Nanobody variants against a bacterial DUF5655 protein

The target is a bacterial DUF5655 domain-containing protein, with this sequence: MIEDYLDGEIQELVVCHIISSFEVVKRECGEDDGYLRIKCMVSNGDILEFAEYIRIIKNMVHLETYSFHWQVATGKLLRRWDNVKHHKNVATYPYHLHLSDDEVIDSEPMNLKKVLAEIGKVLQIQKSEEKR

The starting binder is a 123-residue nanobody: QVQLQESGGGLVQAGGSLRLSCTTSGRTSNIYKLSWFRQAPGEEREFVGAILAKTGSTDYADSVKGRFTISRDNAKNTFYLQMNSLKTEDTAVYYCAAFVLLDSTLLKAKNYWGQGTQVTVSS

Predicted structure:
Amino acid sequence: MIEDYLDGEIQELVVCHIISSFEVVKRECGEDDGYLRIKCMVSNGDILEFAEYIRIIKNMVHLETYSFHWQVATGKLLRRWDNVKHHKNVATYPYHLHLSDDEVIDSEPMNLKKVLAEIGKVLQIQKSEEKR
Amino acid sequence: QVQLQESGGGLVQAGGSLRLSCTTSGRTSNIYKLSWFRQAPGEEREFVGAILAKTGSTDYADSVKGRFTISRDNAKNTFYLQMNSLKTEDTAVYYCAAFVLLDSTLLKAKNYWGQGTQVTVSS
Repeated sequence: MIEDYLDGEIQELVVCHIISSFEVVKRECGEDDGYLRIKCMVSNGDILEFAEYIRIIKNMVHLETYSFHWQVATGKLLRRWDNVKHHKNVATYPYHLHLSDDEVIDSEPMNLKKVLAEIGKVLQIQKSEEKR
Repeated sequence: QVQLQESGGGLVQAGGSLRLSCTTSGRTSNIYKLSWFRQAPGEEREFVGAILAKTGSTDYADSVKGRFTISRDNAKNTFYLQMNSLKTEDTAVYYCAAFVLLDSTLLKAKNYWGQGTQVTVSS
């Protein structure tokens, strides 16, 4: 159950066409919980590094905490989605989106598939604007 | 390590068809996904389509759905891009790619790329 969930996350990276490489930094598979940290290279040279903590609750796998950090190669933050319990002034607490070190706005609950889709969408918009 | 070689590019009139081939060699057992990308002059490389090695499931960019088909022949270590109803905007260098797990520990993966083949669609 935990192991199958973690393998499913790897599969999401495999099927995602904007991920040019990834490296599993840490993978822990316990009886009732699991942890995954992966660093990815995006096709445009950007970096996505994410961490997920999952638990079994009533025989169901639950993504309990996450951080998805998207940055340029030189380190500047582009987007970070997390559900860490701070920034209580956003309407979607504890779920929030960092647009910079100082700018935090509302976010829906996220997962790897949604984050990858959002990055792909943003890259497509940037490509269209460069052609103009 | 995996090596890829494209072939089958050329000049074709709009509305025509062309079939590209990509032959893989080396340590091919760890290939998880085989893909086609293309790059037109002055543009970034664009996803065209892919086939998953285990399931044979395919996926395509919206711009080519219904016109392009990926298939493979595992006995020949070759996969194909069948391009039908070609348009002038399909003109590009086409690259094949293999997404490969780099060792048995399953901790790293990356794309390996072919050299590219030119497809030119004239009006």

The site spans the target's helical V14 and V15, a loop carrying C16 and H17, a strand running through S20 to V24, and K127 to K131 in a helix near the C-terminus. Numbering is sequential along each chain, with no antibody scheme.

The binder's CDR3 lies along the target strand, forming backbone hydrogen bonds through L107, A109 and N111. CDR1 and CDR2 meet target V14 to H17, while framework E43 and E46 form salt bridges with target K131 and K127. All structures and binding outcomes here are computed rather than measured. Each mutant is made from the running best and compared with it.

1. L106->T improves predicted affinity over the starting design. Leucine and threonine at this CDR3 position both only graze target V24, so the contacts do not explain the gain. The replacement is carried forward.

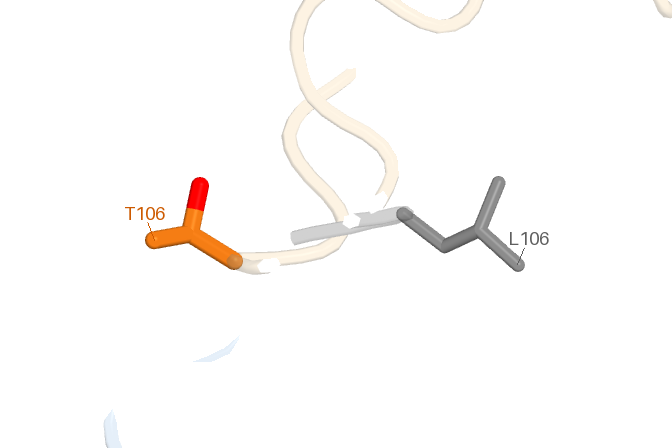
L106->T, with the old binder laid onto the new pose, the old side chain gray and the new one orange; target residues, blue in other close-ups, are too distant to appear. The close-ups each come from a single predicted structure, whose polar contacts are dashed; only those that persist from model to model count as bonds in the text.

2. The K108->N mutant is predicted to bind much less strongly. In CDR3, K108 rests against target E23, whereas the asparagine mutant cannot be placed reliably on the target. A long, positively charged side chain plausibly suits this acidic neighbor better than a short, neutral one. K108 stays.

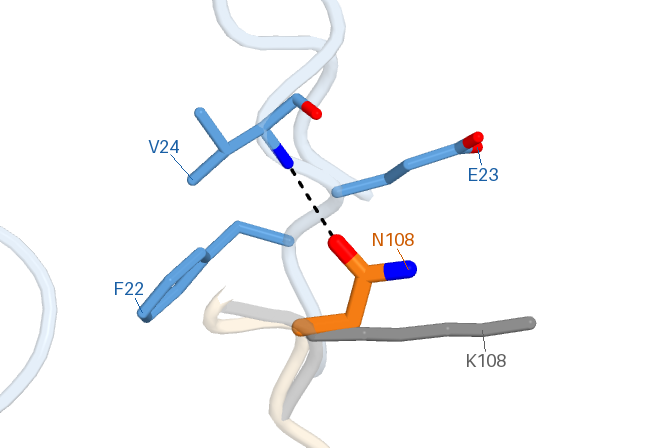
K108->N beside target F22, E23 and V24.

3. L107->I in CDR3 has an essentially neutral influence on predicted binding. Isoleucine keeps leucine's packing and backbone hydrogen bond with target V24 and also reaches F22. Binder E43 regains its salt bridge to target K131, which the running best lacks. Either aliphatic side chain seems adequate, and L107 stays.

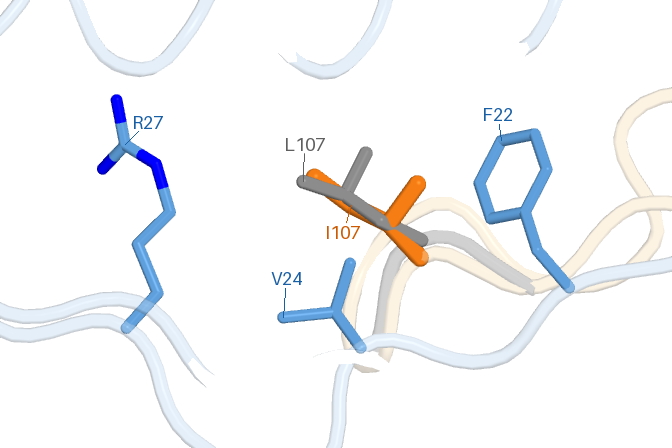
L107->I with target F22, V24 and R27.

4. For K33->R + A109->S, the predicted consequence is a large loss of binding. In CDR1, K33 hydrogen bonds to target H17 and the backbone of V14 and C16. In CDR3, A109 sits against target F22, and their backbones share a hydrogen bond. The mutant has no dependable pose, and neither replacement can be singled out. Both are dropped.

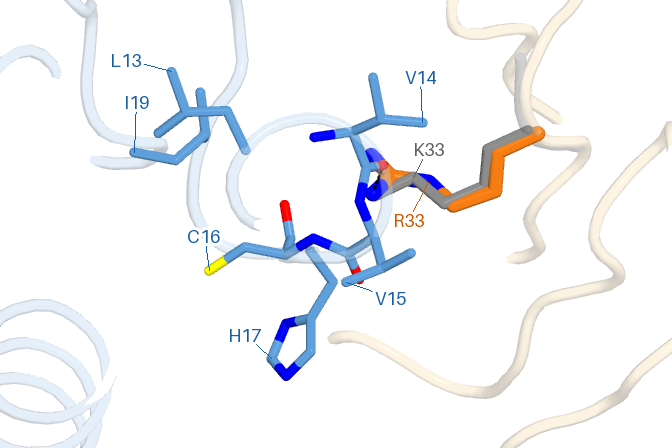
K33->R with target L13 to H17 and I19.

5. With L52->F + L102->V, predicted affinity improves over the running best. In CDR2, phenylalanine lies against target V15 as leucine does, while CDR3 position 102 makes no lasting target contact in either form. The salt bridge from binder E43 to target K131 also returns. A broader aromatic face may cover the hydrophobic valine better, but the replacements are not tested separately. Both are carried forward.

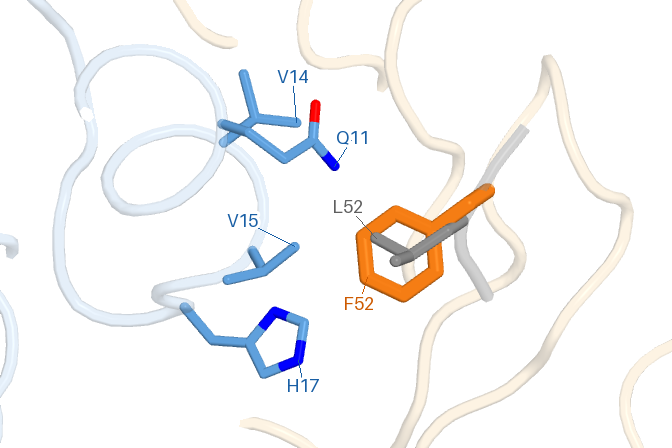
L52->F with target Q11, V14, V15 and H17.

6. The Y32->L mutant is predicted to bind more strongly. This CDR1 position presses against target V14 before and after the replacement. Since the partner is unchanged, the gain may reflect a better fit of the smaller, wholly nonpolar leucine against valine. This mutant becomes the running best.

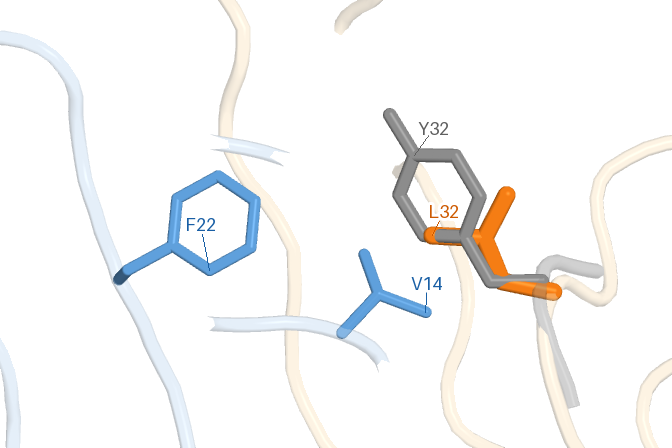
Y32->L beside target V14 and F22.

7. A109->L in CDR3 is predicted to strongly disfavor binding. Alanine lies against target F22 while hydrogen bonding to its backbone, and with leucine no convincing complex emerges. The close approach of the backbones probably leaves little room for a larger side chain. A109 stays.

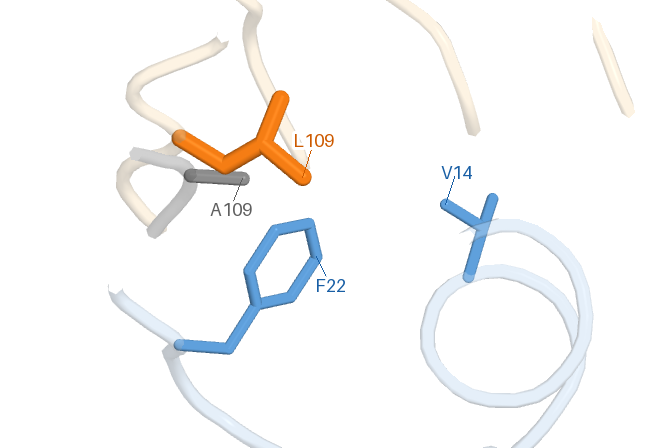
A109->L laid onto the earlier design's pose, with target V14 and F22.

8. For F99->Y, the expected consequence is a loss of affinity. Both rings at this CDR3 position contact target V14, S20, S21 and F22, bridging helix and strand. Tyrosine's hydroxyl gains no hydrogen bond to the target, so it may be shielded from water without compensation. F99 stays.

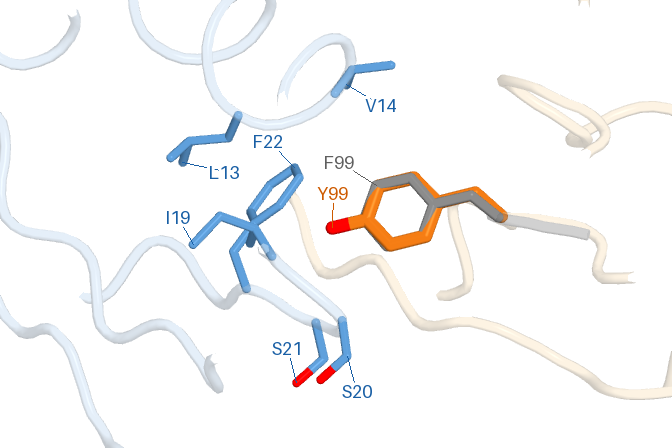
F99->Y among target L13, V14 and I19 to F22.

9. With K108->W + N111->I, predicted affinity falls far below the running best. Tryptophan still contacts target E23, and isoleucine keeps the backbone hydrogen bond to target S20 while adding packing there. Losing the positive charge near E23 may matter, in line with K108->N, but the effects of these CDR3 replacements cannot be separated. Neither is kept.

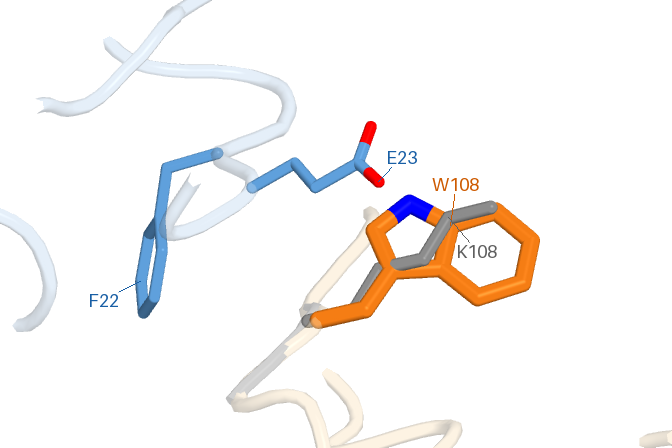
K108->W beside target F22 and E23.

10. The N111->D mutant is expected to bind less strongly. Aspartate preserves the backbone hydrogen bond to target S20 and also leans against that residue, but binder E46 loses its salt bridge with target K127. Aspartate and asparagine are similar in size, which suggests that the negative charge is unfavorable. N111 stays.

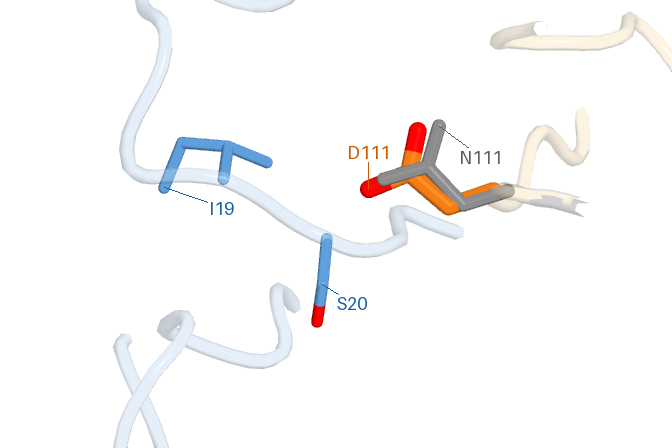
N111->D beside target I19 and S20.

11. A50->Y in CDR2 strongly disfavors modelled binding. Alanine has no persistent target contact, and tyrosine merely brushes target V15, while the salt bridge from binder E46 to target K127 disappears. The bulky ring may disturb neighboring binder residues and shift how the nanobody sits. A50 stays.

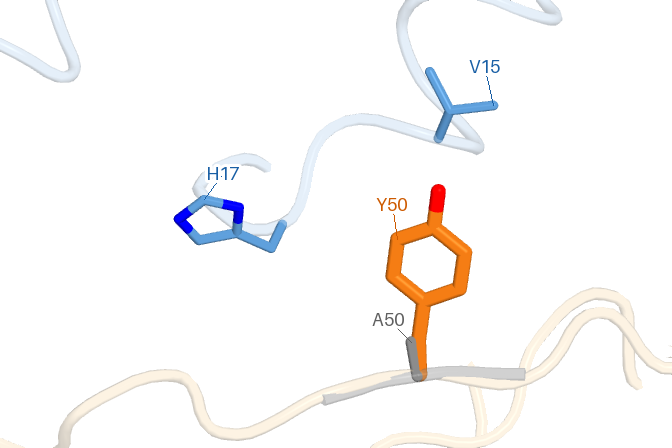
A50->Y with target V15 and H17.

12. T105->R makes no appreciable difference to predicted complex formation. Neither side chain at this CDR3 position engages the target consistently, which probably explains why the added length and charge are tolerated. T105 stays.

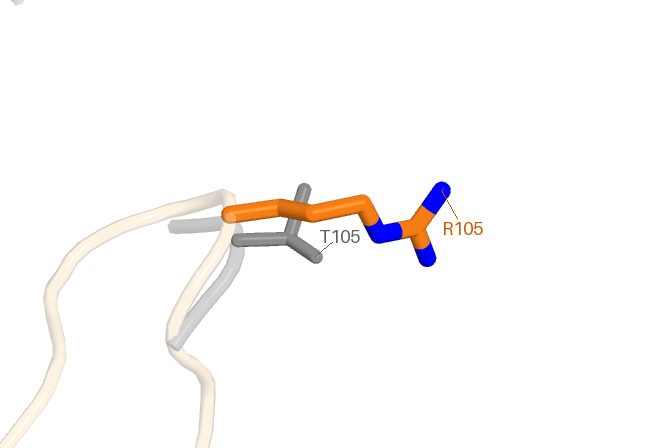
T105->R, with no target residue near enough to be drawn.

13. With K33->H + K108->Y, predicted affinity is greatly diminished. In the running best, K33 hydrogen bonds to the backbone of target V14, and K108 lies against target E23. The mutant's placement is uncertain. Both replacements trade a flexible, charged chain for a ring, and either could contribute. Both lysines stay.

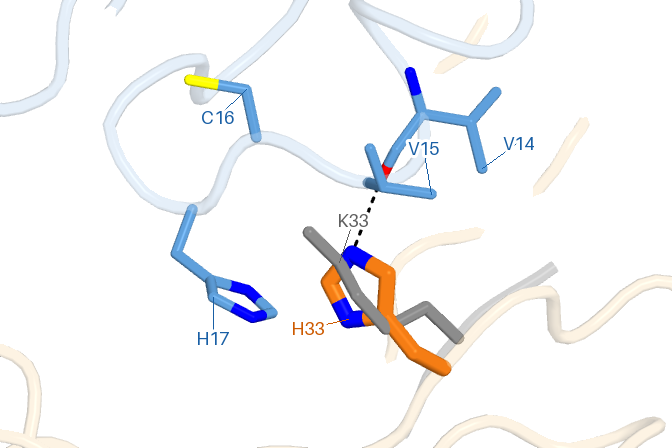
K33->H with target V14, V15, C16 and H17.

14. The K33->H + A109->I mutant is predicted to bind far less strongly. The original residues hydrogen bond to the target backbone at V14 and F22, respectively, and the mutant yields no trustworthy arrangement. Histidine may lack lysine's reach, and isoleucine may crowd F22, as inferred for A109->L. The pair is discarded.

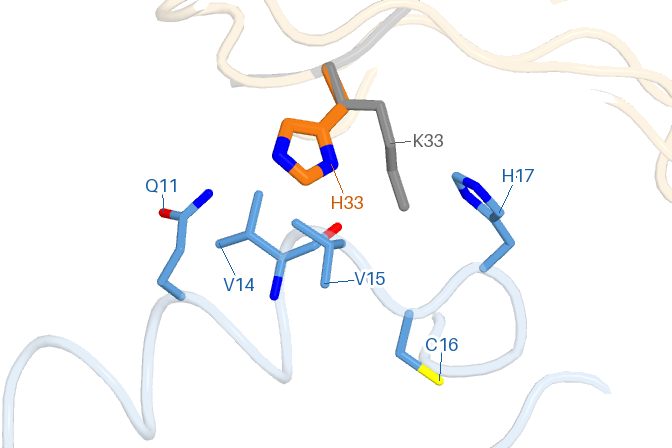
K33->H laid onto the earlier design's pose, with target Q11 and V14 to H17.

15. K33->F + L107->I is expected to disfavor binding heavily. The original residues engage target V14 and V24, but the mutant's pose is too uncertain to assign contacts. Because L107->I alone is about neutral in an earlier background, K33->F is the likelier cause: a phenyl ring cannot donate lysine's hydrogen bond. Neither is kept.

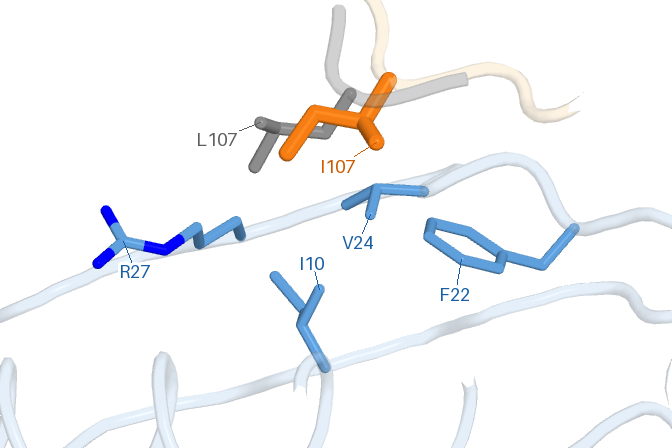
L107->I laid onto the earlier design's pose, with target I10, F22, V24 and R27.

16. For N111->Q, the computed consequence is little or no change in binding. Glutamine retains the backbone hydrogen bond to target S20 and adds packing there, while binder K33 regains a hydrogen bond to the backbone of target C16. Set beside N111->D, this suggests that neutrality matters more than exact length. N111 stays.

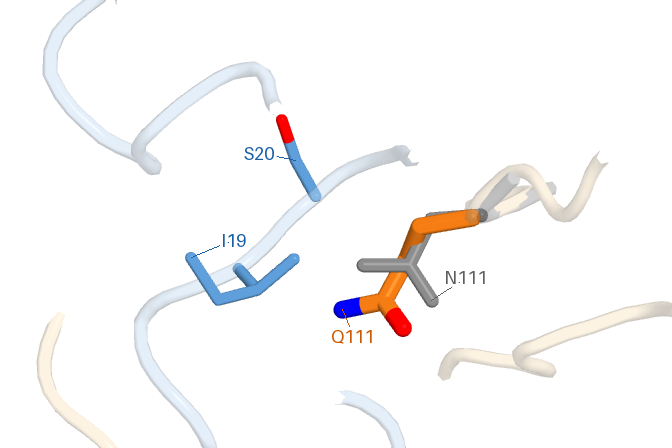
N111->Q beside target I19 and S20.

17. With D59->Y + A109->V, predicted affinity drops far below the running best. In CDR2, D59 hydrogen bonds to target H17 in the starting design but has no stable target contact in the running best, where A109 still adjoins target F22. The mutant cannot be positioned with confidence. Crowding by valine would agree with A109->L, although tyrosine may also contribute. Both are dropped.

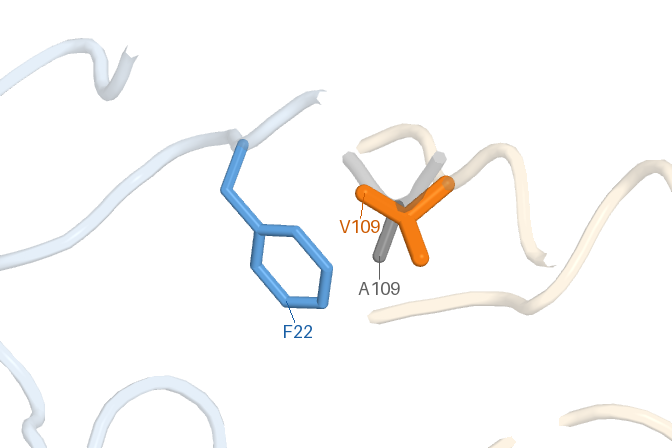
A109->V laid onto the earlier design's pose, with target F22.

The best design overall carries Y32->L + L52->F + L102->V + L106->T. Its interface is modelled with confidence, and it is predicted to bind far better than the starting design.

Final sequence: QVQLQESGGGLVQAGGSLRLSCTTSGRTSNILKLSWFRQAPGEEREFVGAIFAKTGSTDYADSVKGRFTISRDNAKNTFYLQMNSLKTEDTAVYYCAAFVLVDSTTLKAKNYWGQGTQVTVSS

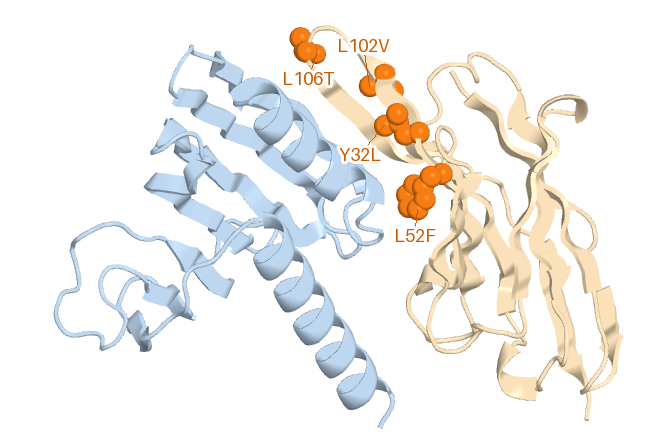
The whole final complex, with the target pale blue, the binder pale orange and the side chains that differ from the start as orange spheres.

For this target, the predictions favor a CDR3 whose backbone pairs with the S20 to V24 strand through binder positions 107, 109 and 111. The preferred side chains are leucine or isoleucine at 107, lysine at 108 beside target E23, a small alanine at 109 against target F22, and a neutral amide at 111. Around target V14 and V15, they favor nonpolar cover from binder L32, F99 and F52, although F52 is tested only together with V102. Binder K33 supplies a hydrogen bond to the target backbone. In the framework, F47 rests against target H17, and acidic E43 and E46 pair with target K131 and K127, though none of these is varied.

The predictions argue against bulk at binder positions 50 and 109, a ring hydroxyl at 99, a negative charge at 111 and removal of K108. Every mutant lacking K33 also has much weaker predicted binding, though each carries a second replacement, so lysine remains the safest choice there.